Scientist: The surface this minibinder covers is mainly the N-terminal tail of a bacterial thioesterase domain-containing protein, plus the short helix and loop that follow.

The target is: MSMHREDAVPSGLELLRAARGHETSAGIGLLLGMRFEDIEDGRLTLRCRTRSQFANPLGTLHGGILATLLDSAMGCAVHTTLPGGIGYTSVDLAVKFLRPGSIDDVELLAEGRVVHRGRRTSTAEGTVHDAAGRLLATGTTTCLILRDD

The starting binder is: HDPDREDFADIKRQKDGSYLVVLFTVPAAGPDPDDPDQREIYAALTVTDDGGRLTFEPDPRLAVFLPAATVAAVLDDPERLAELARLVREFAAA

Modelled complex:
Amino acid sequence: MSMHREDAVPSGLELLRAARGHETSAGIGLLLGMRFEDIEDGRLTLRCRTRSQFANPLGTLHGGILATLLDSAMGCAVHTTLPGGIGYTSVDLAVKFLRPGSIDDVELLAEGRVVHRGRRTSTAEGTVHDAAGRLLATGTTTCLILRDD
Amino acid sequence: HDPDREDFADIKRQKDGSYLVVLFTVPAAGPDPDDPDQREIYAALTVTDDGGRLTFEPDPRLAVFLPAATVAAVLDDPERLAELARLVREFAAA
Repeated sequence: MSMHREDAVPSGLELLRAARGHETSAGIGLLLGMRFEDIEDGRLTLRCRTRSQFANPLGTLHGGILATLLDSAMGCAVHTTLPGGIGYTSVDLAVKFLRPGSIDDVELLAEGRVVHRGRRTSTAEGTVHDAAGRLLATGTTTCLILRDD
Repeated sequence: HDPDREDFADIKRQKDGSYLVVLFTVPAAGPDPDDPDQREIYAALTVTDDGGRLTFEPDPRLAVFLPAATVAAVLDDPERLAELARLVREFAAA
């Protein structure tokens, strides 16, 4: 094994490409079973398989699950645009719920896409579709880019 | 062990005095270490030096995106950890 001392911190794109095809190893992504799929500069998809624990009191998919998928997809899309060592944090999250989702072991597809890349902020949009391709929810977010200076 | 790929460690000292260690491979034939598309990252570790004792744990910010099995395989390999400890100590002494 050789040591390479240039820049040890991977870019967001490098990091998320390493995650492709795998479930995350910790946190809410692991809890929900999120799996990264398509990884591009400023665009990302992830999948999540629903289960009965995701129910709201009326027996449909909890809106919080859709909101979490949107937040992750949009935030990770912003992350793909950032050099190594540059972090970000969401400062808002707006969600519109368009169709009820199913808790009956169905696959959801979330997509996040950066729509504006500013020096100190980025904005992203997102969608969640079910396995039939029906649009369940849309979202927007603004992320603060944590630069030194 | 993939003979078509070379294994590397990048090391950076963090502001709190710990070290970030990123493990990756590149193609053995004609590698360009400056080409980000050629690196395949498989582990990211935080290494803490407490009075000369190095401890290794998954990096809390980066390892969440990496396959748990590959990170665990590194942490369960005492020969690999001994090599990483030497590299971190060489880095710290430079």

How do they fit together?

Colleague: Every structure and outcome here is a computer prediction, with nothing measured in a lab. The binder's first strand pairs with the tail, while its loops reach over the helix. Each design adds mutations to the best binder so far, the template.

Scientist: What does Phe8Val do?

Colleague: Predicted affinity is about unchanged, so the template stays. On the first strand, Phe8 rests against target Ser2. Valine meets target His4 instead, while binder Asp10 loses its packing there, so the changes may cancel.

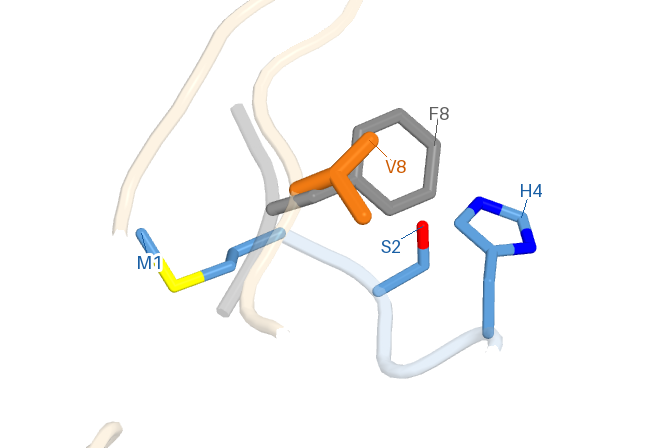
Phe8Val is shown with the old side chain gray, the new one orange, and target Met1, Ser2 and His4 blue. Throughout, dashed lines are the polar contacts of just the one model drawn; only those that persist from model to model count as bonds in the text.

Scientist: And Pro67Ser?

Colleague: It is predicted to bind better and becomes the template. Proline lies against target His22, which serine only grazes. Nearby, binder Phe65 trades target Phe36 for Ala19, and binder Val64 loses its backbone hydrogen bond to target Ser25. Removing proline's rigid ring may let this loop resettle.

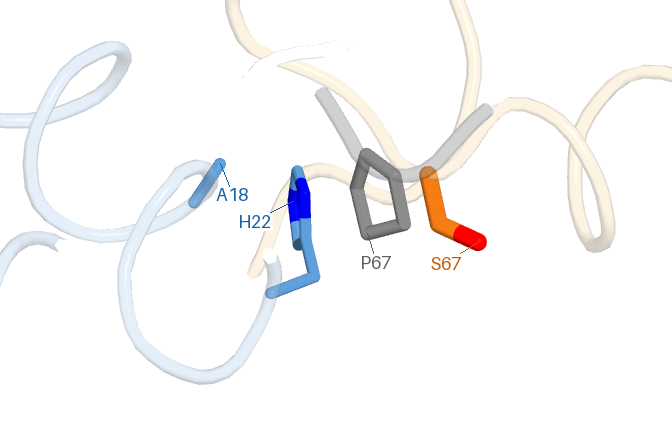
Pro67Ser is shown with target Ala18 and His22.

Scientist: What about Thr55Arg with Leu66Ser?

Colleague: That is a large predicted loss, with no reliable placement of the binder. Thr55, on the fourth strand, has no lasting contact, and Leu66 only brushes target Ala18, His22 and Ser25. Leucine's hydrophobic bulk may support its loop, but either mutation could be responsible.

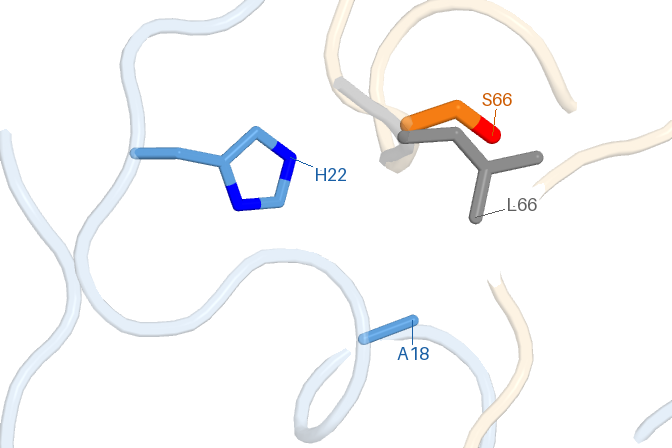
Leu66Ser is shown with target Ala18 and His22.

Scientist: How do Asp35Asn and Asp37Asn fare?

Colleague: Predicted affinity increases, and both enter the template. Loop position 35 stays out of contact. Position 37 gives up a salt bridge to target Arg17, while binder Arg39 gains packing against target Glu14. Less negative charge near that glutamate may outweigh the lost bridge.

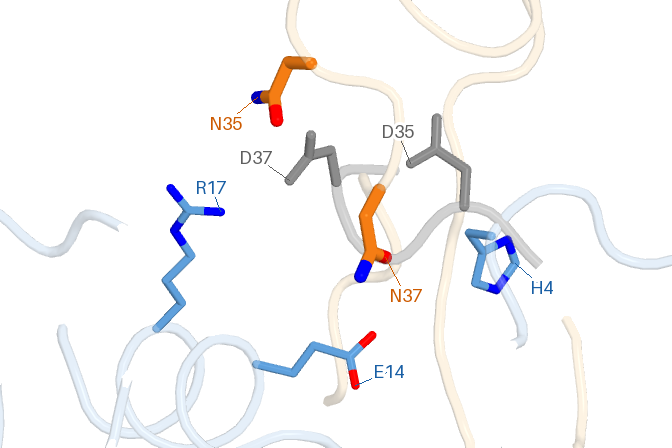
Asp37Asn and Asp35Asn appear with target His4, Glu14 and Arg17.

Scientist: And Arg39Gln with Leu66Phe?

Colleague: The pair is predicted to weaken binding sharply, leaving no dependable complex. Arg39 forms a salt bridge with target Glu14 and a hydrogen bond to the backbone of target Asp7. Neutral glutamine cannot keep that bridge, a plausible cause, though the new ring at 66 could also contribute.

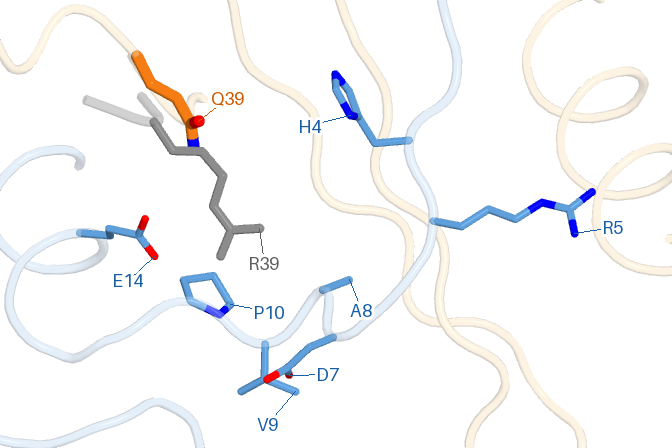
Arg39Gln appears with target residues including Asp7 and Glu14.

Scientist: What happens with Val22Phe, Phe24Tyr, Phe65Arg and Leu66Gln?

Colleague: They are computed to be strongly unfavorable, and the binder's position becomes uncertain. In the template, second-strand Val22 and Phe24 touch target Pro10 and His4 respectively, while Phe65 nestles against target Leu15 and His79. A charge beside that leucine, or crowding at the proline, might explain it.

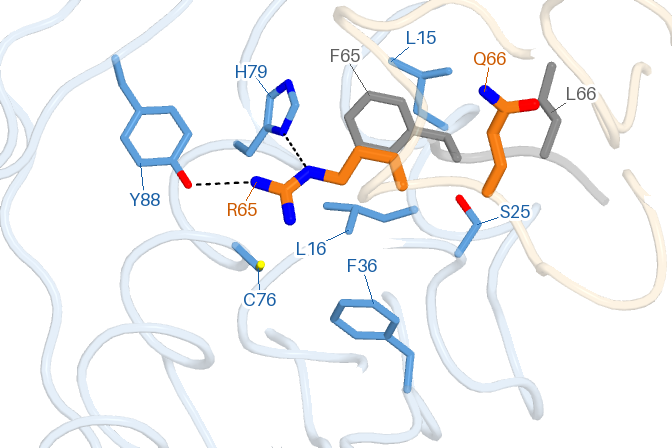
Phe65Arg and Leu66Gln appear with target residues including Leu15, Leu16 and His79.

Scientist: And Leu20Ile, Val22Ile, Asn37Asp and Leu87Phe?

Colleague: That design is predicted to bind far worse. Position 20 loses target Val9, position 37 loses its light contacts, and binder Ser67 loses a backbone hydrogen bond to target His22. Ile22 keeps target Pro10, and Phe87, on the second helix, gains target Met1 and Ser2, apparently without compensating.

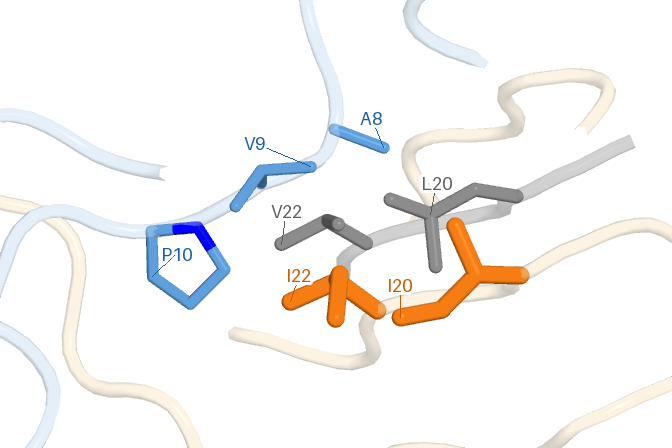
Val22Ile and Leu20Ile are drawn with target Ala8, Val9 and Pro10.

Scientist: Suppose Val22Ile and Asn37Asp come with Leu45Tyr and Leu62Phe?

Colleague: Predicted affinity decreases steeply. Tyr45 makes no stable contact, and Phe62 covers target Pro10 and Leu15 as leucine does. The hydrogen bond to target His22 disappears again. That casts suspicion on the shared mutations without isolating either.

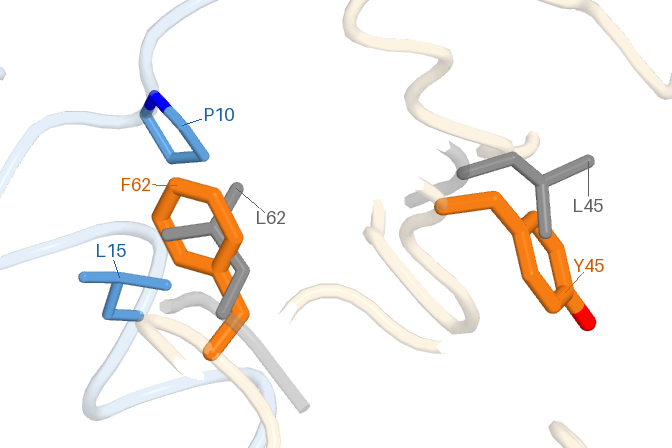
Leu62Phe and Leu45Tyr are drawn with target Pro10 and Leu15.

Scientist: What about Arg39Trp alone?

Colleague: It is a large predicted loss, with no trustworthy bound arrangement. Bulky, uncharged tryptophan cannot pair with target Glu14 as arginine does. This single mutation suggests that arginine's link between the target's helix and tail matters.

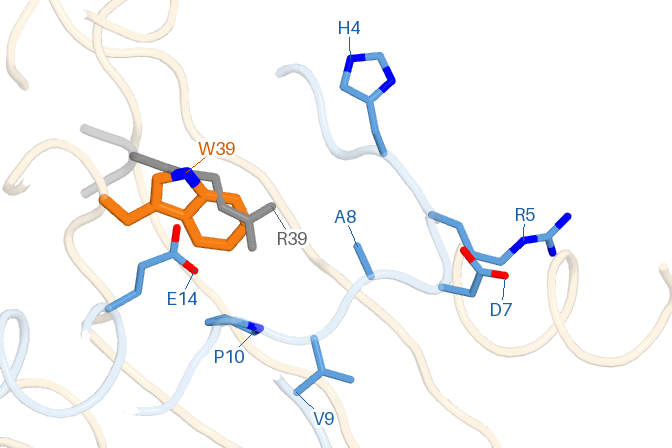
Arg39Trp is drawn with target residues including Asp7, Ala8 and Glu14.

Scientist: And Asn37Asp, Thr46His, Phe65Leu and Leu75Val?

Colleague: Together they are computed to be unfavorable. Asp37 regains the bridge to target Arg17 but puts negative charge near target Glu14. Leu65 touches target Leu15, Leu16 and Phe36, yet loses His79 and the backbone hydrogen bonds to Ala19 and His22. Either change could cost, while positions 46 and 75 stay off the interface.

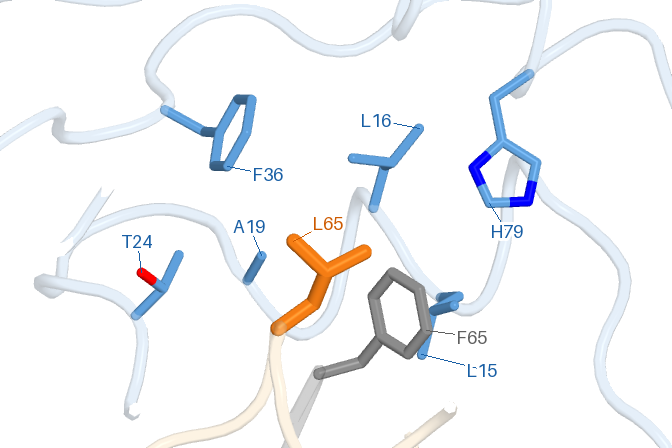
Phe65Leu is shown with target residues including Leu15, Phe36 and His79.

Scientist: How does Leu62Val fare?

Colleague: It is predicted to bind worse. The shorter loop side chain still meets target Pro10 and Leu15, and other binder residues gain packing against target Met1, so the contacts offer no clear explanation.

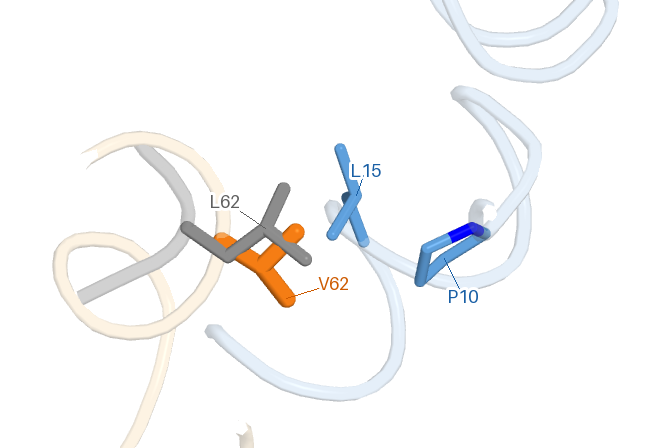
Leu62Val is shown with target Pro10 and Leu15.

Scientist: What about Ile11Leu, Arg39Lys, Phe65Trp and Leu66Ala?

Colleague: They are predicted to weaken binding greatly, and no convincing complex emerges. Ile11 and Leu66 touch the target only lightly beforehand. Lysine keeps the charge but lacks arginine's branched hydrogen-bonding group, and tryptophan may crowd target Leu15 and His79. The causes cannot be separated.

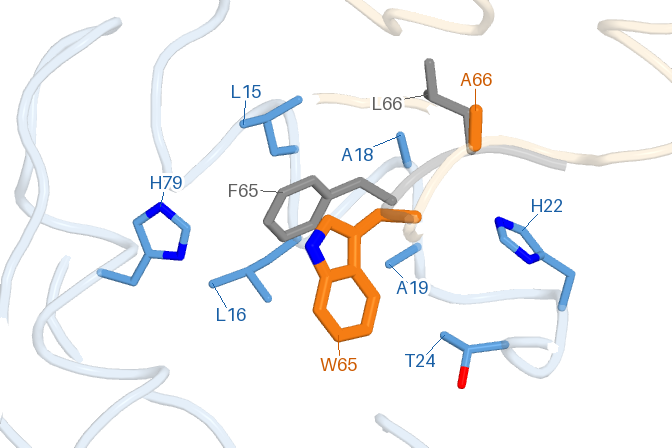
Phe65Trp and Leu66Ala are laid onto the template's pose, with target residues including Leu15, His22 and His79.

Scientist: And Lys15Pro, Val22Ile, Asn37Asp and Leu66Val?

Colleague: Predicted affinity decreases sharply, and the binder cannot be reliably placed. Binder Lys15 has no lasting contact, though proline could distort its loop. Val22Ile, beside target Pro10, again accompanies Asn37Asp, so that pair remains suspect.

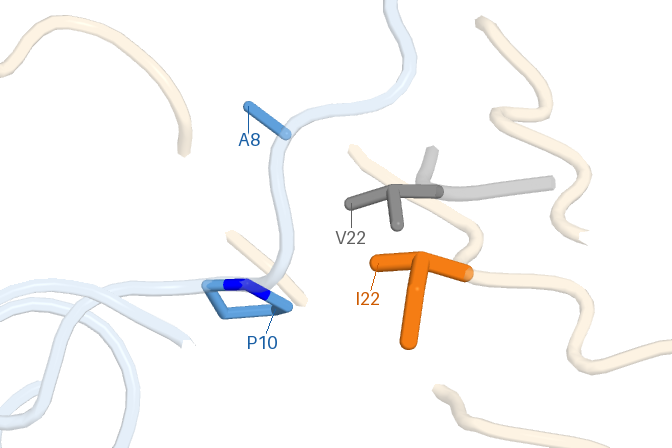
Val22Ile appears with target Ala8 and Pro10.

Scientist: What do Asn37Asp, Leu62Tyr, Phe65Tyr and Ser67Ala do?

Colleague: They are computed to be roughly neutral, so the template stays. Tyr62 and Ala67 preserve their predecessors' contacts. Tyr65 adds packing against target Leu16 and Ala19 and a hydrogen bond to His79, perhaps offsetting repulsion between binder Asp37 and target Glu14.

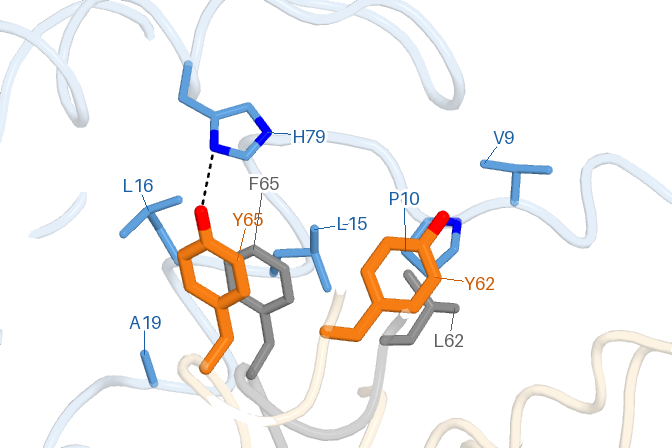
Phe65Tyr and Leu62Tyr appear with target residues including Pro10, Leu15 and His79.

Scientist: And Phe24Leu, Val26Glu, Asn37Met and Arg39Val?

Colleague: That design is predicted to bind far worse, with its docking unresolved. Valine at 39 has neither the reach nor the charge to bridge to target Glu14. This fits the other arginine replacements, although the accompanying mutations, including removal of the ring against target His4, may contribute.

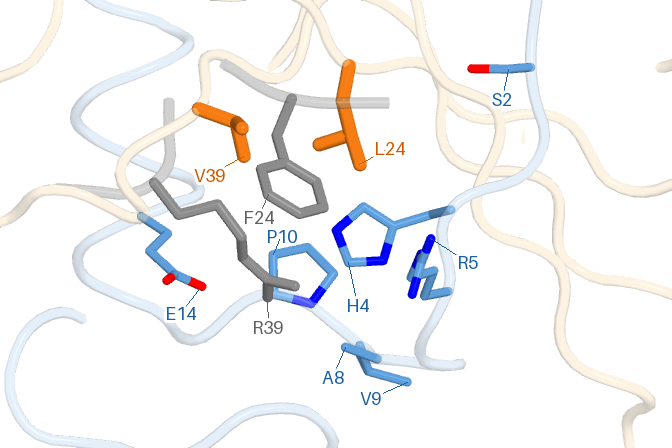
Arg39Val and Phe24Leu appear with target residues including His4, Pro10 and Glu14.

Scientist: What about Phe8Gln, Ile11Met, Leu62Val and Val64Asn?

Colleague: They give a predicted gain and form the new template. Gln8 and Met11 skim the target's tail, and Asn64 brushes target Thr24 and Ser25. Val62 keeps target Leu15 but loses Pro10. Binder Arg39 gains a hydrogen bond to the backbone of target Ala8, while binder Ser67 loses its bond to target His22. Since Leu62Val alone is a predicted loss, the benefit presumably depends on its companions.

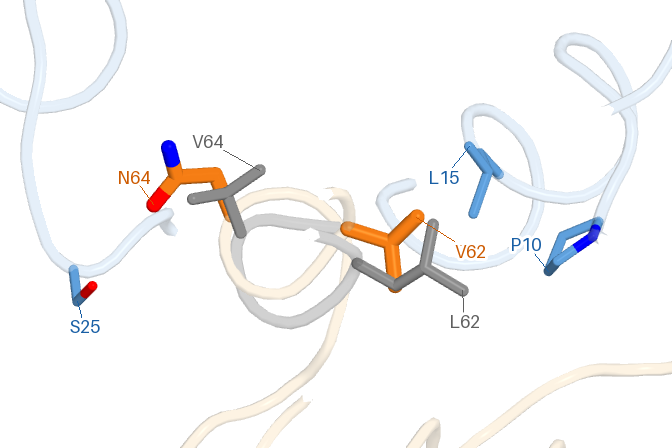
Leu62Val and Val64Asn are drawn with target Pro10, Leu15 and Ser25.

Scientist: And Ser18Thr with Thr70Glu?

Colleague: The pair is predicted to strengthen binding and joins the template. These positions, on the second strand and first helix, have no stable target contact before or after, so contacts do not explain it.

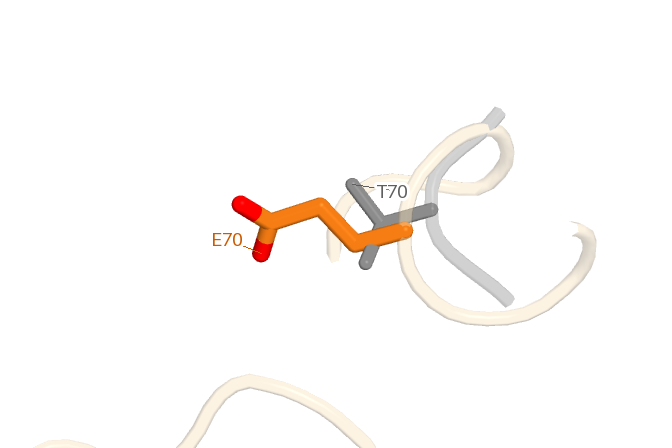
Thr70Glu is shown with no target residue close enough to draw.

Scientist: How do Lys12Gln and Leu66Phe fare?

Colleague: Predicted affinity is about level, so neither is kept. First-strand position 12 shifts from target Val9 to Ala8, and Phe66 settles against target Leu15 and Ala18. Tolerance of that ring here points toward Arg39Gln as the problem in their earlier pairing.

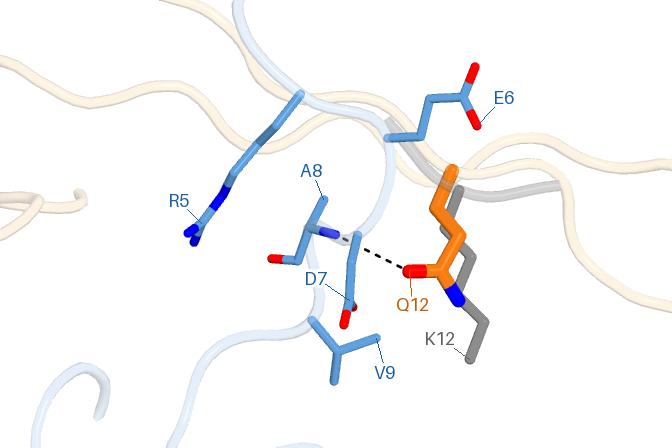
Lys12Gln is drawn with target residues including Ala8 and Val9.

Scientist: Which design is best overall?

Colleague: The template carrying Phe8Gln, Ile11Met, Ser18Thr, Asp35Asn, Asp37Asn, Leu62Val, Val64Asn, Pro67Ser and Thr70Glu. It is predicted to bind far better than the start, with a confidently modelled interface.

Its sequence is: HDPDREDQADMKRQKDGTYLVVLFTVPAAGPDPDNPNQREIYAALTVTDDGGRLTFEPDPRVANFLSAAEVAAVLDDPERLAELARLVREFAAA

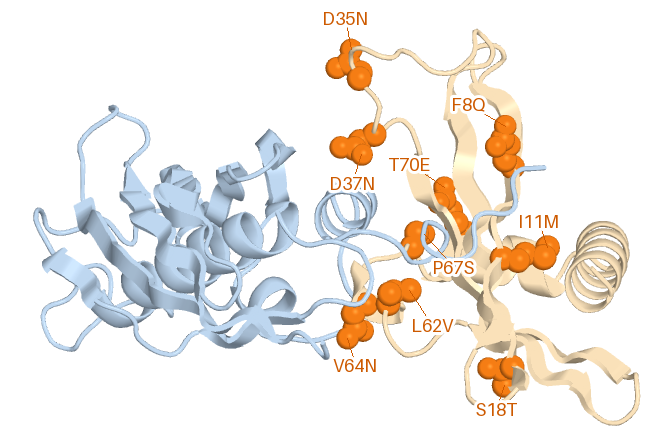
The final complex shows the target in pale blue, the binder in pale orange, and side chains changed from the start as orange spheres.

Scientist: So what does this target want from a binder?

Colleague: The predictions favor arginine at binder position 39, linking target Glu14 to the tail's backbone, and phenylalanine or perhaps tyrosine at 65, against target Leu15, Leu16, Ala19 and His79. Aliphatic side chains at binder positions 20, 22, 41 and 62 cover target Val9, Pro10 and Leu15. Binder Ala9 pairs with the tail through its backbone, while hydrophobic Leu87 and Phe91 cover the tail's tip. Serine is favored over proline at 67, and neutral amides at 35 and 37 as a pair.

The predictions argue most clearly against replacing Arg39. They also caution against combining Ile22 with Asp37, putting arginine, leucine or tryptophan at 65, and using small or polar residues at 66, although that evidence comes only from combined mutations.